Designing a minibinder against a response regulator

The target is a response regulator from Betaproteobacteria.

Target sequence: MTSIETVNASRRVLVVDDVMLNRKLAIAFLSRMGWQTFETDGGLAALEWLANNPPVDVLLLDISMPDLCGESVCEQLRANPAFGSLKIVAYTAHAGSDDTQRFLANGFNAVLIKPISSQRLKDVLAELVGSDG

Starting binder sequence: SLLEQLDRQLERMSDDAARSFRREVRRILEAGGPDVKRQLRAAAAKYGSYFRDLTEVFIELMAEQQ

All structures and binding changes described here are computational predictions, not experimental observations.

The first variant, V57F, is predicted to impair binding relative to the starting design, which serves as the reference. The binder's Val57, in helix 4, rests against the target's Lys24 and Leu25. With phenylalanine there, the binder can no longer be placed reliably, suggesting that the ring is too bulky for the space valine fills. The change is dropped.

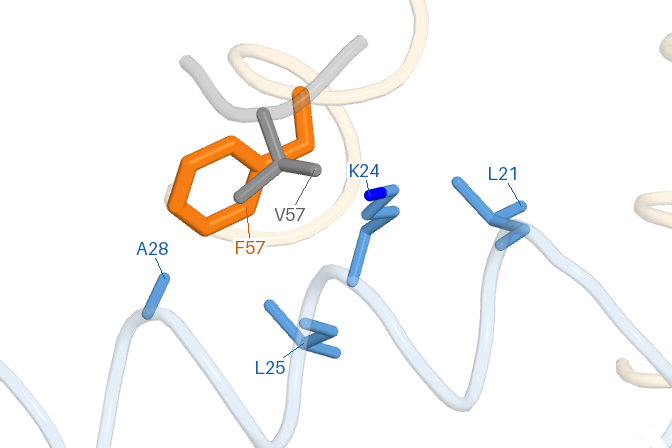
V57F, with the old side chain in gray, the new one in orange and the target's Leu21, Lys24, Leu25 and Ala28 in blue. The close-ups each come from a single predicted structure, whose polar contacts are dashed; the description keeps to bonds found in a majority of the models.

With R8Y, the modelled interface is essentially unchanged. Neither arginine nor tyrosine at this helix 1 position keeps a steady contact with the target, so the aromatic ring apparently finds nothing to lie against. The reference keeps Arg8.

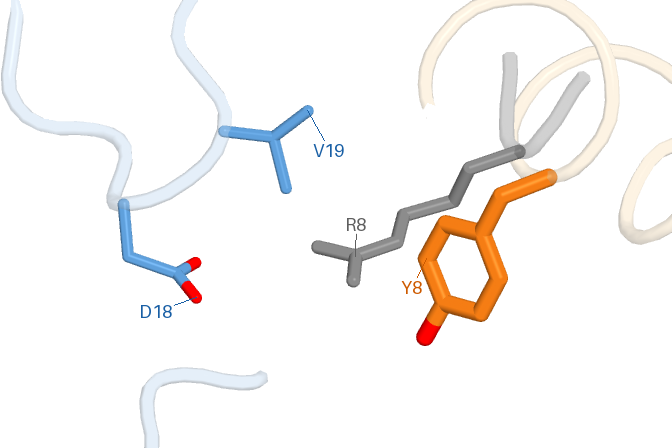
R8Y, shown with the target's Asp18 and Val19.

The pair R12E/L61V leaves predicted binding about the same. In binder helix 1, Arg12 grazes the target's Ala93, whereas glutamate grazes its Lys114 without forming a salt bridge. In helix 4, Leu61 lies against the target's Met20, Leu21 and Lys24, and the shorter valine no longer reaches Leu21. The changes could each be neutral or could offset one another, and neither is kept.

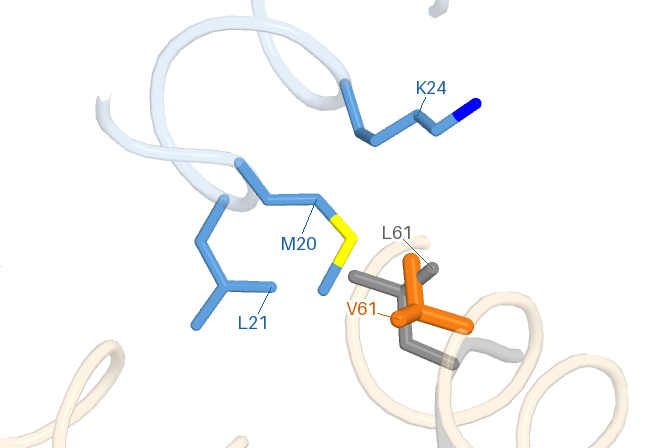
L61V, shown with the target's Met20, Leu21 and Lys24.

R12L is predicted to stabilize the complex and becomes the reference. Leucine only brushes the target's Ala93, just as arginine does, so the contacts do not explain the gain. A nonpolar, helix-friendly side chain may simply suit this edge of the interface better than a charged one.

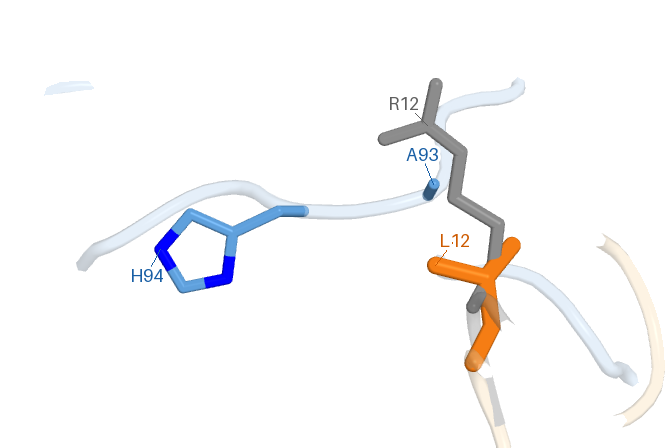
R12L, shown with the target's Ala93 and His94.

With L29R, the modelled interface deteriorates, and the change is set aside. Neither residue at this helix 2 position engages the target, yet the binder shifts. Its Gln9 gains packing against the target's Met20 and Leu21, and its Tyr50 against Ile116. Meanwhile, its Gln5 loses contact with the target's Val19 and a hydrogen bond to the Leu21 backbone, and binder Leu6 also parts from Leu21. One inference is that a charge here disturbs how the binder's helices fit together.

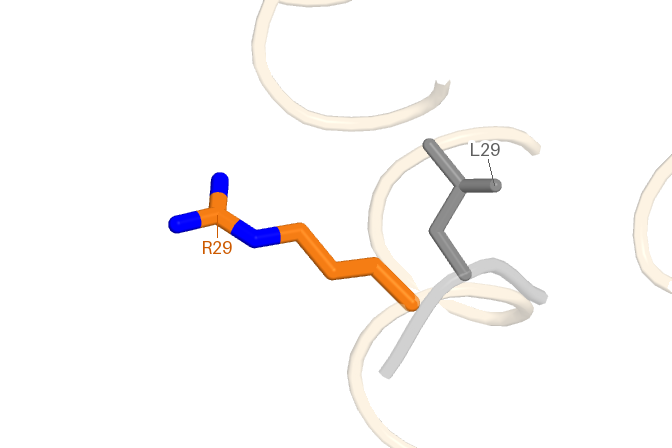
L29R, with the old binder laid onto the new pose and no target residue close enough to draw.

Q9H, in helix 1, is predicted to improve binding. In the reference, the binder's Gln9 makes only glancing contact with the target's Asn22, whereas histidine forms a hydrogen bond to it. Both side chains can donate and accept hydrogen bonds, but the less flexible imidazole plausibly holds a nitrogen in a better position. This variant becomes the reference.

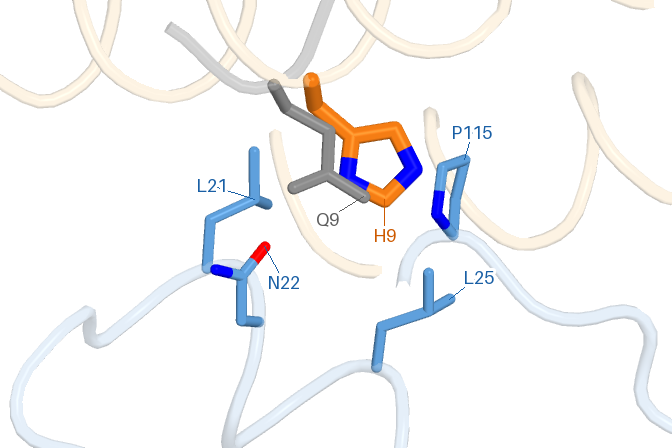
Q9H, shown with the target's Leu21, Asn22, Leu25 and Pro115.

With D15S/F51L, the modelled interface improves, and both changes are carried forward. Binder position 15 lies in a loop and position 51 in helix 4, and neither holds a target contact before or after. The benefit may arise within the binder, through the loop's shape or the packing of helix 4, but it cannot be assigned to either change alone.

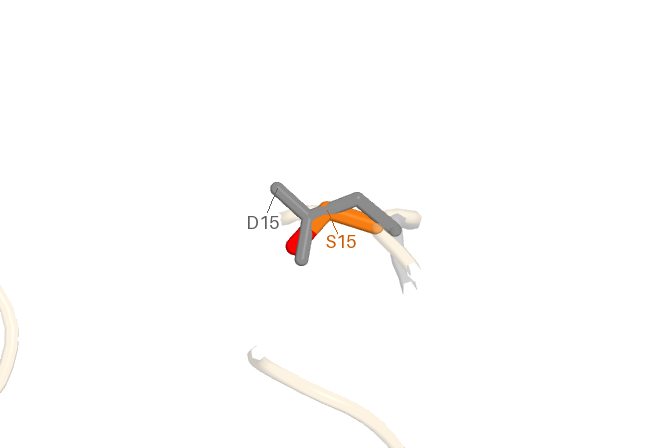
D15S, with no target residue near enough to show.

K37A makes no appreciable difference to predicted binding and is not adopted. Lysine and alanine at this helix 3 position both lack a steady partner on the target, so the positive charge appears dispensable.

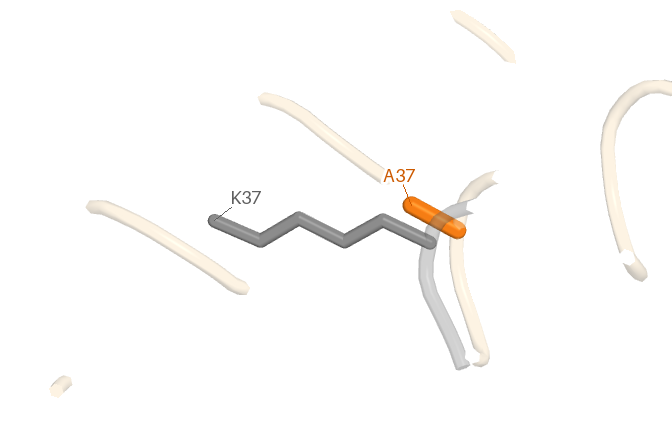
K37A, with no target residue within drawing range.

Together, L2Y/L12I are predicted to destabilize the complex. Near the start of binder helix 1, Leu2 sits against the target's Leu21, while the larger tyrosine meets Met20 instead. The binder's Leu12 now skims the target's Pro115, and isoleucine skims both Lys114 and Pro115. Elsewhere, binder Leu61 loses its packing against target Lys24. The cost could come from leaving Leu21 or from placing a beta-branched residue in a helix. The variant does not separate these possibilities, and both leucines stay.

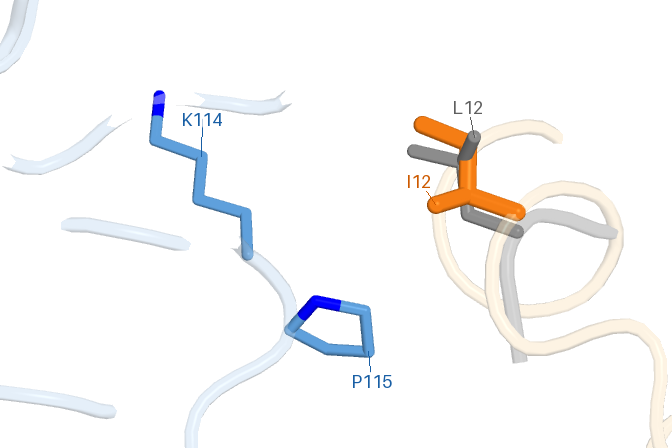
L12I, shown with the target's Lys114 and Pro115.

R8A/L29R is predicted to impair binding severely and is discarded. Neither Arg8 nor Leu29 of the binder has a lasting target contact in the reference, yet the variant has no dependable placement. The earlier result for L29R makes it the likelier cause, although a contribution from R8A cannot be excluded.

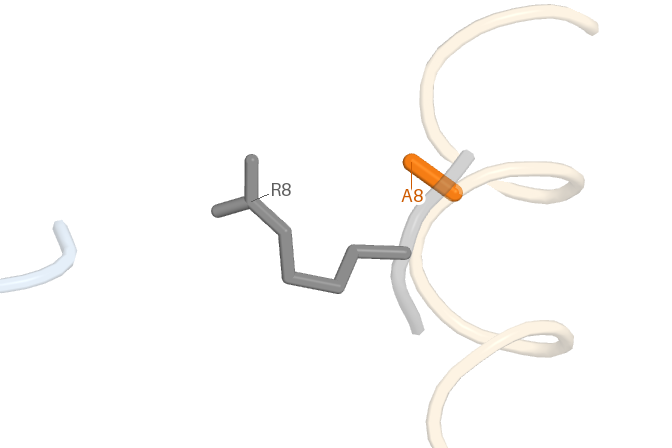
R8A, with no target residue close enough to draw.

With L29R/V36A, the modelled interface deteriorates sharply, so the reference stands. The binder's Val36, in helix 3, is like Leu29 in having no lasting partner on the target, and again the bound arrangement becomes uncertain. Both changes reduce hydrophobic character and could loosen the helical bundle, but this pair alone cannot show which matters.

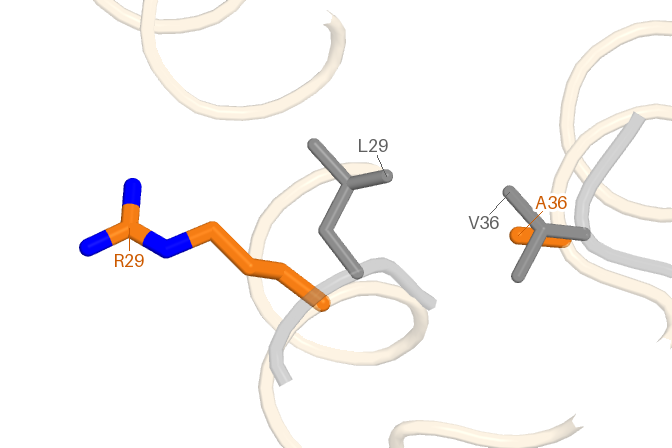
L29R/V36A, with the variant laid onto the earlier design's pose and no target residue near enough to show.

V36A on its own leaves the predicted stability of the complex about the same and is not kept. Alanine, like valine, does not engage the target, although the binder's Val57 loses a contact with the target's Leu21. This tolerance points to L29R as the main liability in the preceding pair.

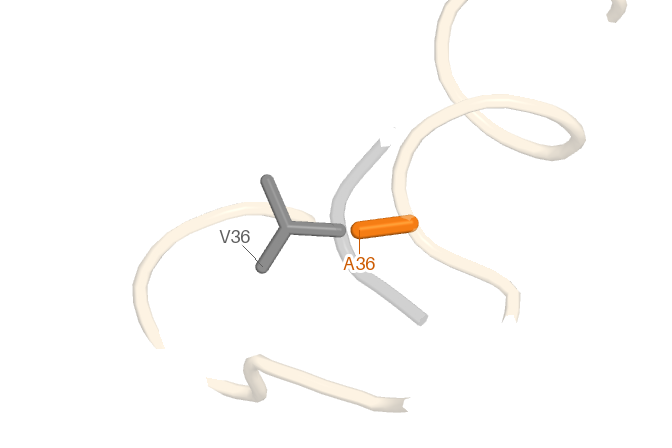
V36A, with no target residue within drawing range.

D53Q/Q65V, a pair of changes in helix 4, is predicted to impair binding. The binder's Asp53 lies against the target's Phe29 and forms a salt bridge with its Arg32. Neutral glutamine keeps the packing but gives up the charge pair. Binder Gln65 lightly touches target Met20, a contact that valine does not maintain, and binder Val57 again parts from target Leu21. The lost salt bridge is the most plausible cause, though the two changes are not tested separately. Neither is carried forward.

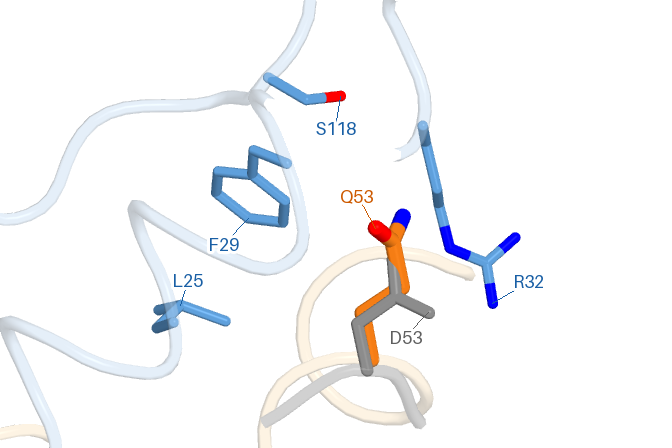
D53Q, shown with the target's Leu25, Phe29, Arg32 and Ser118.

L29R alone, now made on the current reference, is predicted to destabilize the complex greatly and is rejected. No reliable binding pose emerges, so this change is sufficient to produce the kind of loss seen in both pairs containing it. Because the binder's Leu29 has no persistent contact with the target to lose, its role is probably structural: it may help hold the helices together in a way that charged arginine cannot.

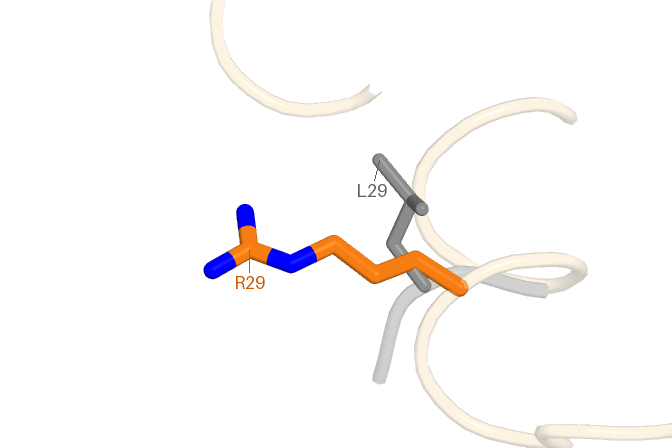
L29R, with no target residue near enough to show.

With E4D/G33S, the modelled interface neither improves nor deteriorates appreciably. The first change shortens an acidic side chain in binder helix 1, and the second adds a small polar side chain to a loop. Neither position engages the target before or after, which may be why these modest substitutions are tolerated. The reference stays as it is.

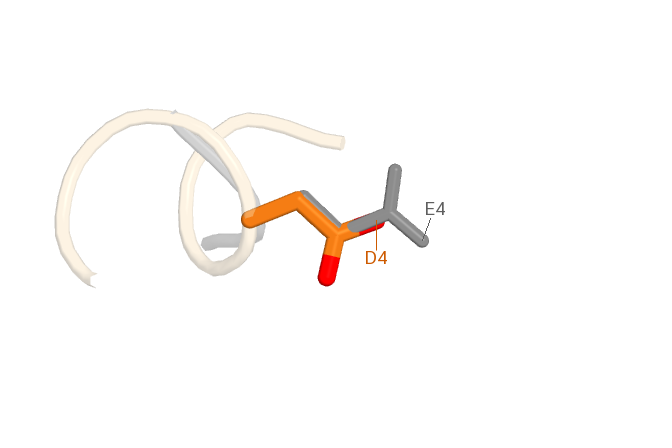
E4D, with no target residue close enough to draw.

Q5Y/H9F is predicted to impair binding severely. In the reference, the binder's Gln5 rests on the target's Val19 and Leu21 and hydrogen-bonds to the Leu21 backbone. One turn along helix 1, binder His9 hydrogen-bonds to the target's Asn22 and lies against its Pro115. With both replaced, the binder's position on the target becomes uncertain. Phenylalanine cannot make histidine's hydrogen bond, and tyrosine is probably too large to reproduce glutamine's fit, but the share of each in the loss is unknown. Both changes are dropped.

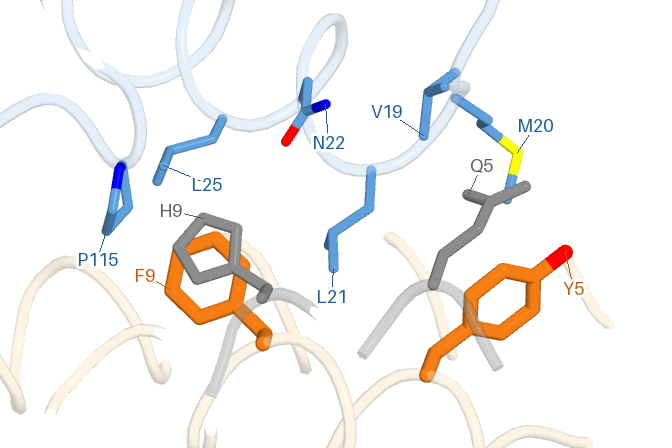
Q5Y/H9F, shown with the target's Val19, Met20, Leu21, Asn22, Leu25 and Pro115.

R19D leaves predicted binding much as it is and is not adopted. Although it reverses a charge in binder helix 2, neither arginine nor aspartate holds a contact with the target, so the interface appears indifferent to the charge there.

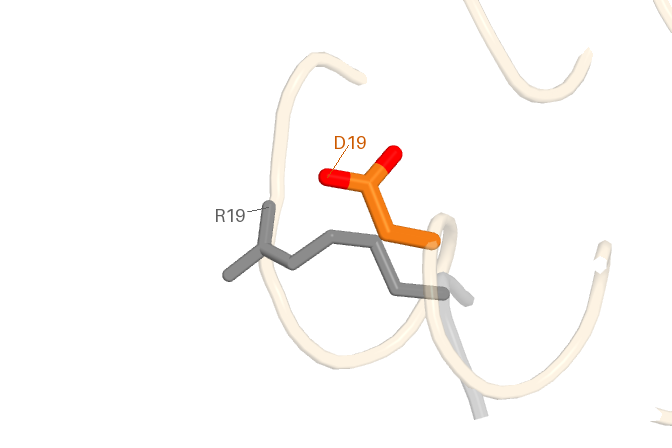
R19D, with no target residue within drawing range.

The best design overall is the last reference, which carries Q9H/R12L/D15S/F51L. It is predicted to bind far better than the starting design, and its interface is modelled with confidence.

Final binder sequence: SLLEQLDRHLELMSSDAARSFRREVRRILEAGGPDVKRQLRAAAAKYGSYLRDLTEVFIELMAEQQ

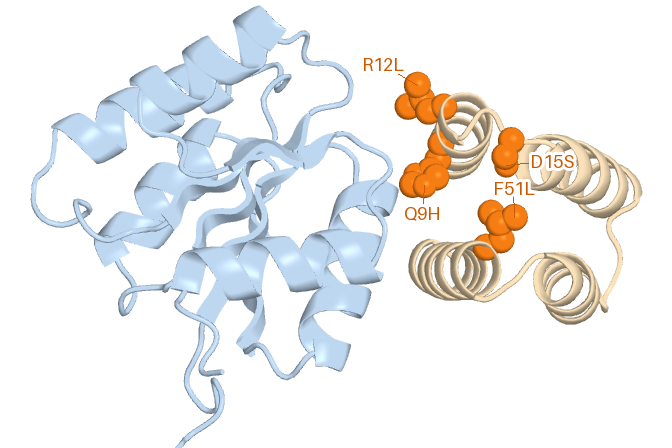
The whole final complex, with the target in pale blue, the binder in pale orange and the side chains that differ from the start as orange spheres.

The predictions favor a binder that uses helices 1 and 4 to cover the largely nonpolar patch around the target's Leu21. The binder's Leu2, Leu6, Leu54, Val57 and Leu61 all meet that residue, with Val57 also reaching target Lys24 and Leu25, and Leu61 reaching target Met20 and Lys24. Aliphatic side chains of moderate size appear to suit these positions. Binder Tyr50 extends the cover over target Leu25 and Phe29, and binder Met13 over target Pro115.

Around this patch, the favored design keeps three polar links: binder Gln5 to the backbone of target Leu21, binder His9 to target Asn22, and the negatively charged binder Asp53 to target Arg32. The predictions also favor leucine at binder position 12 and the combination of Ser15 with Leu51, for reasons the contacts do not reveal. They disfavor phenylalanine at position 57 and, on the evidence of paired changes only, L2Y/L12I, D53Q/Q65V and especially Q5Y/H9F. Arginine at binder position 29 is disfavored in every variant that carries it, so the predictions support keeping leucine there even though it lies away from the target.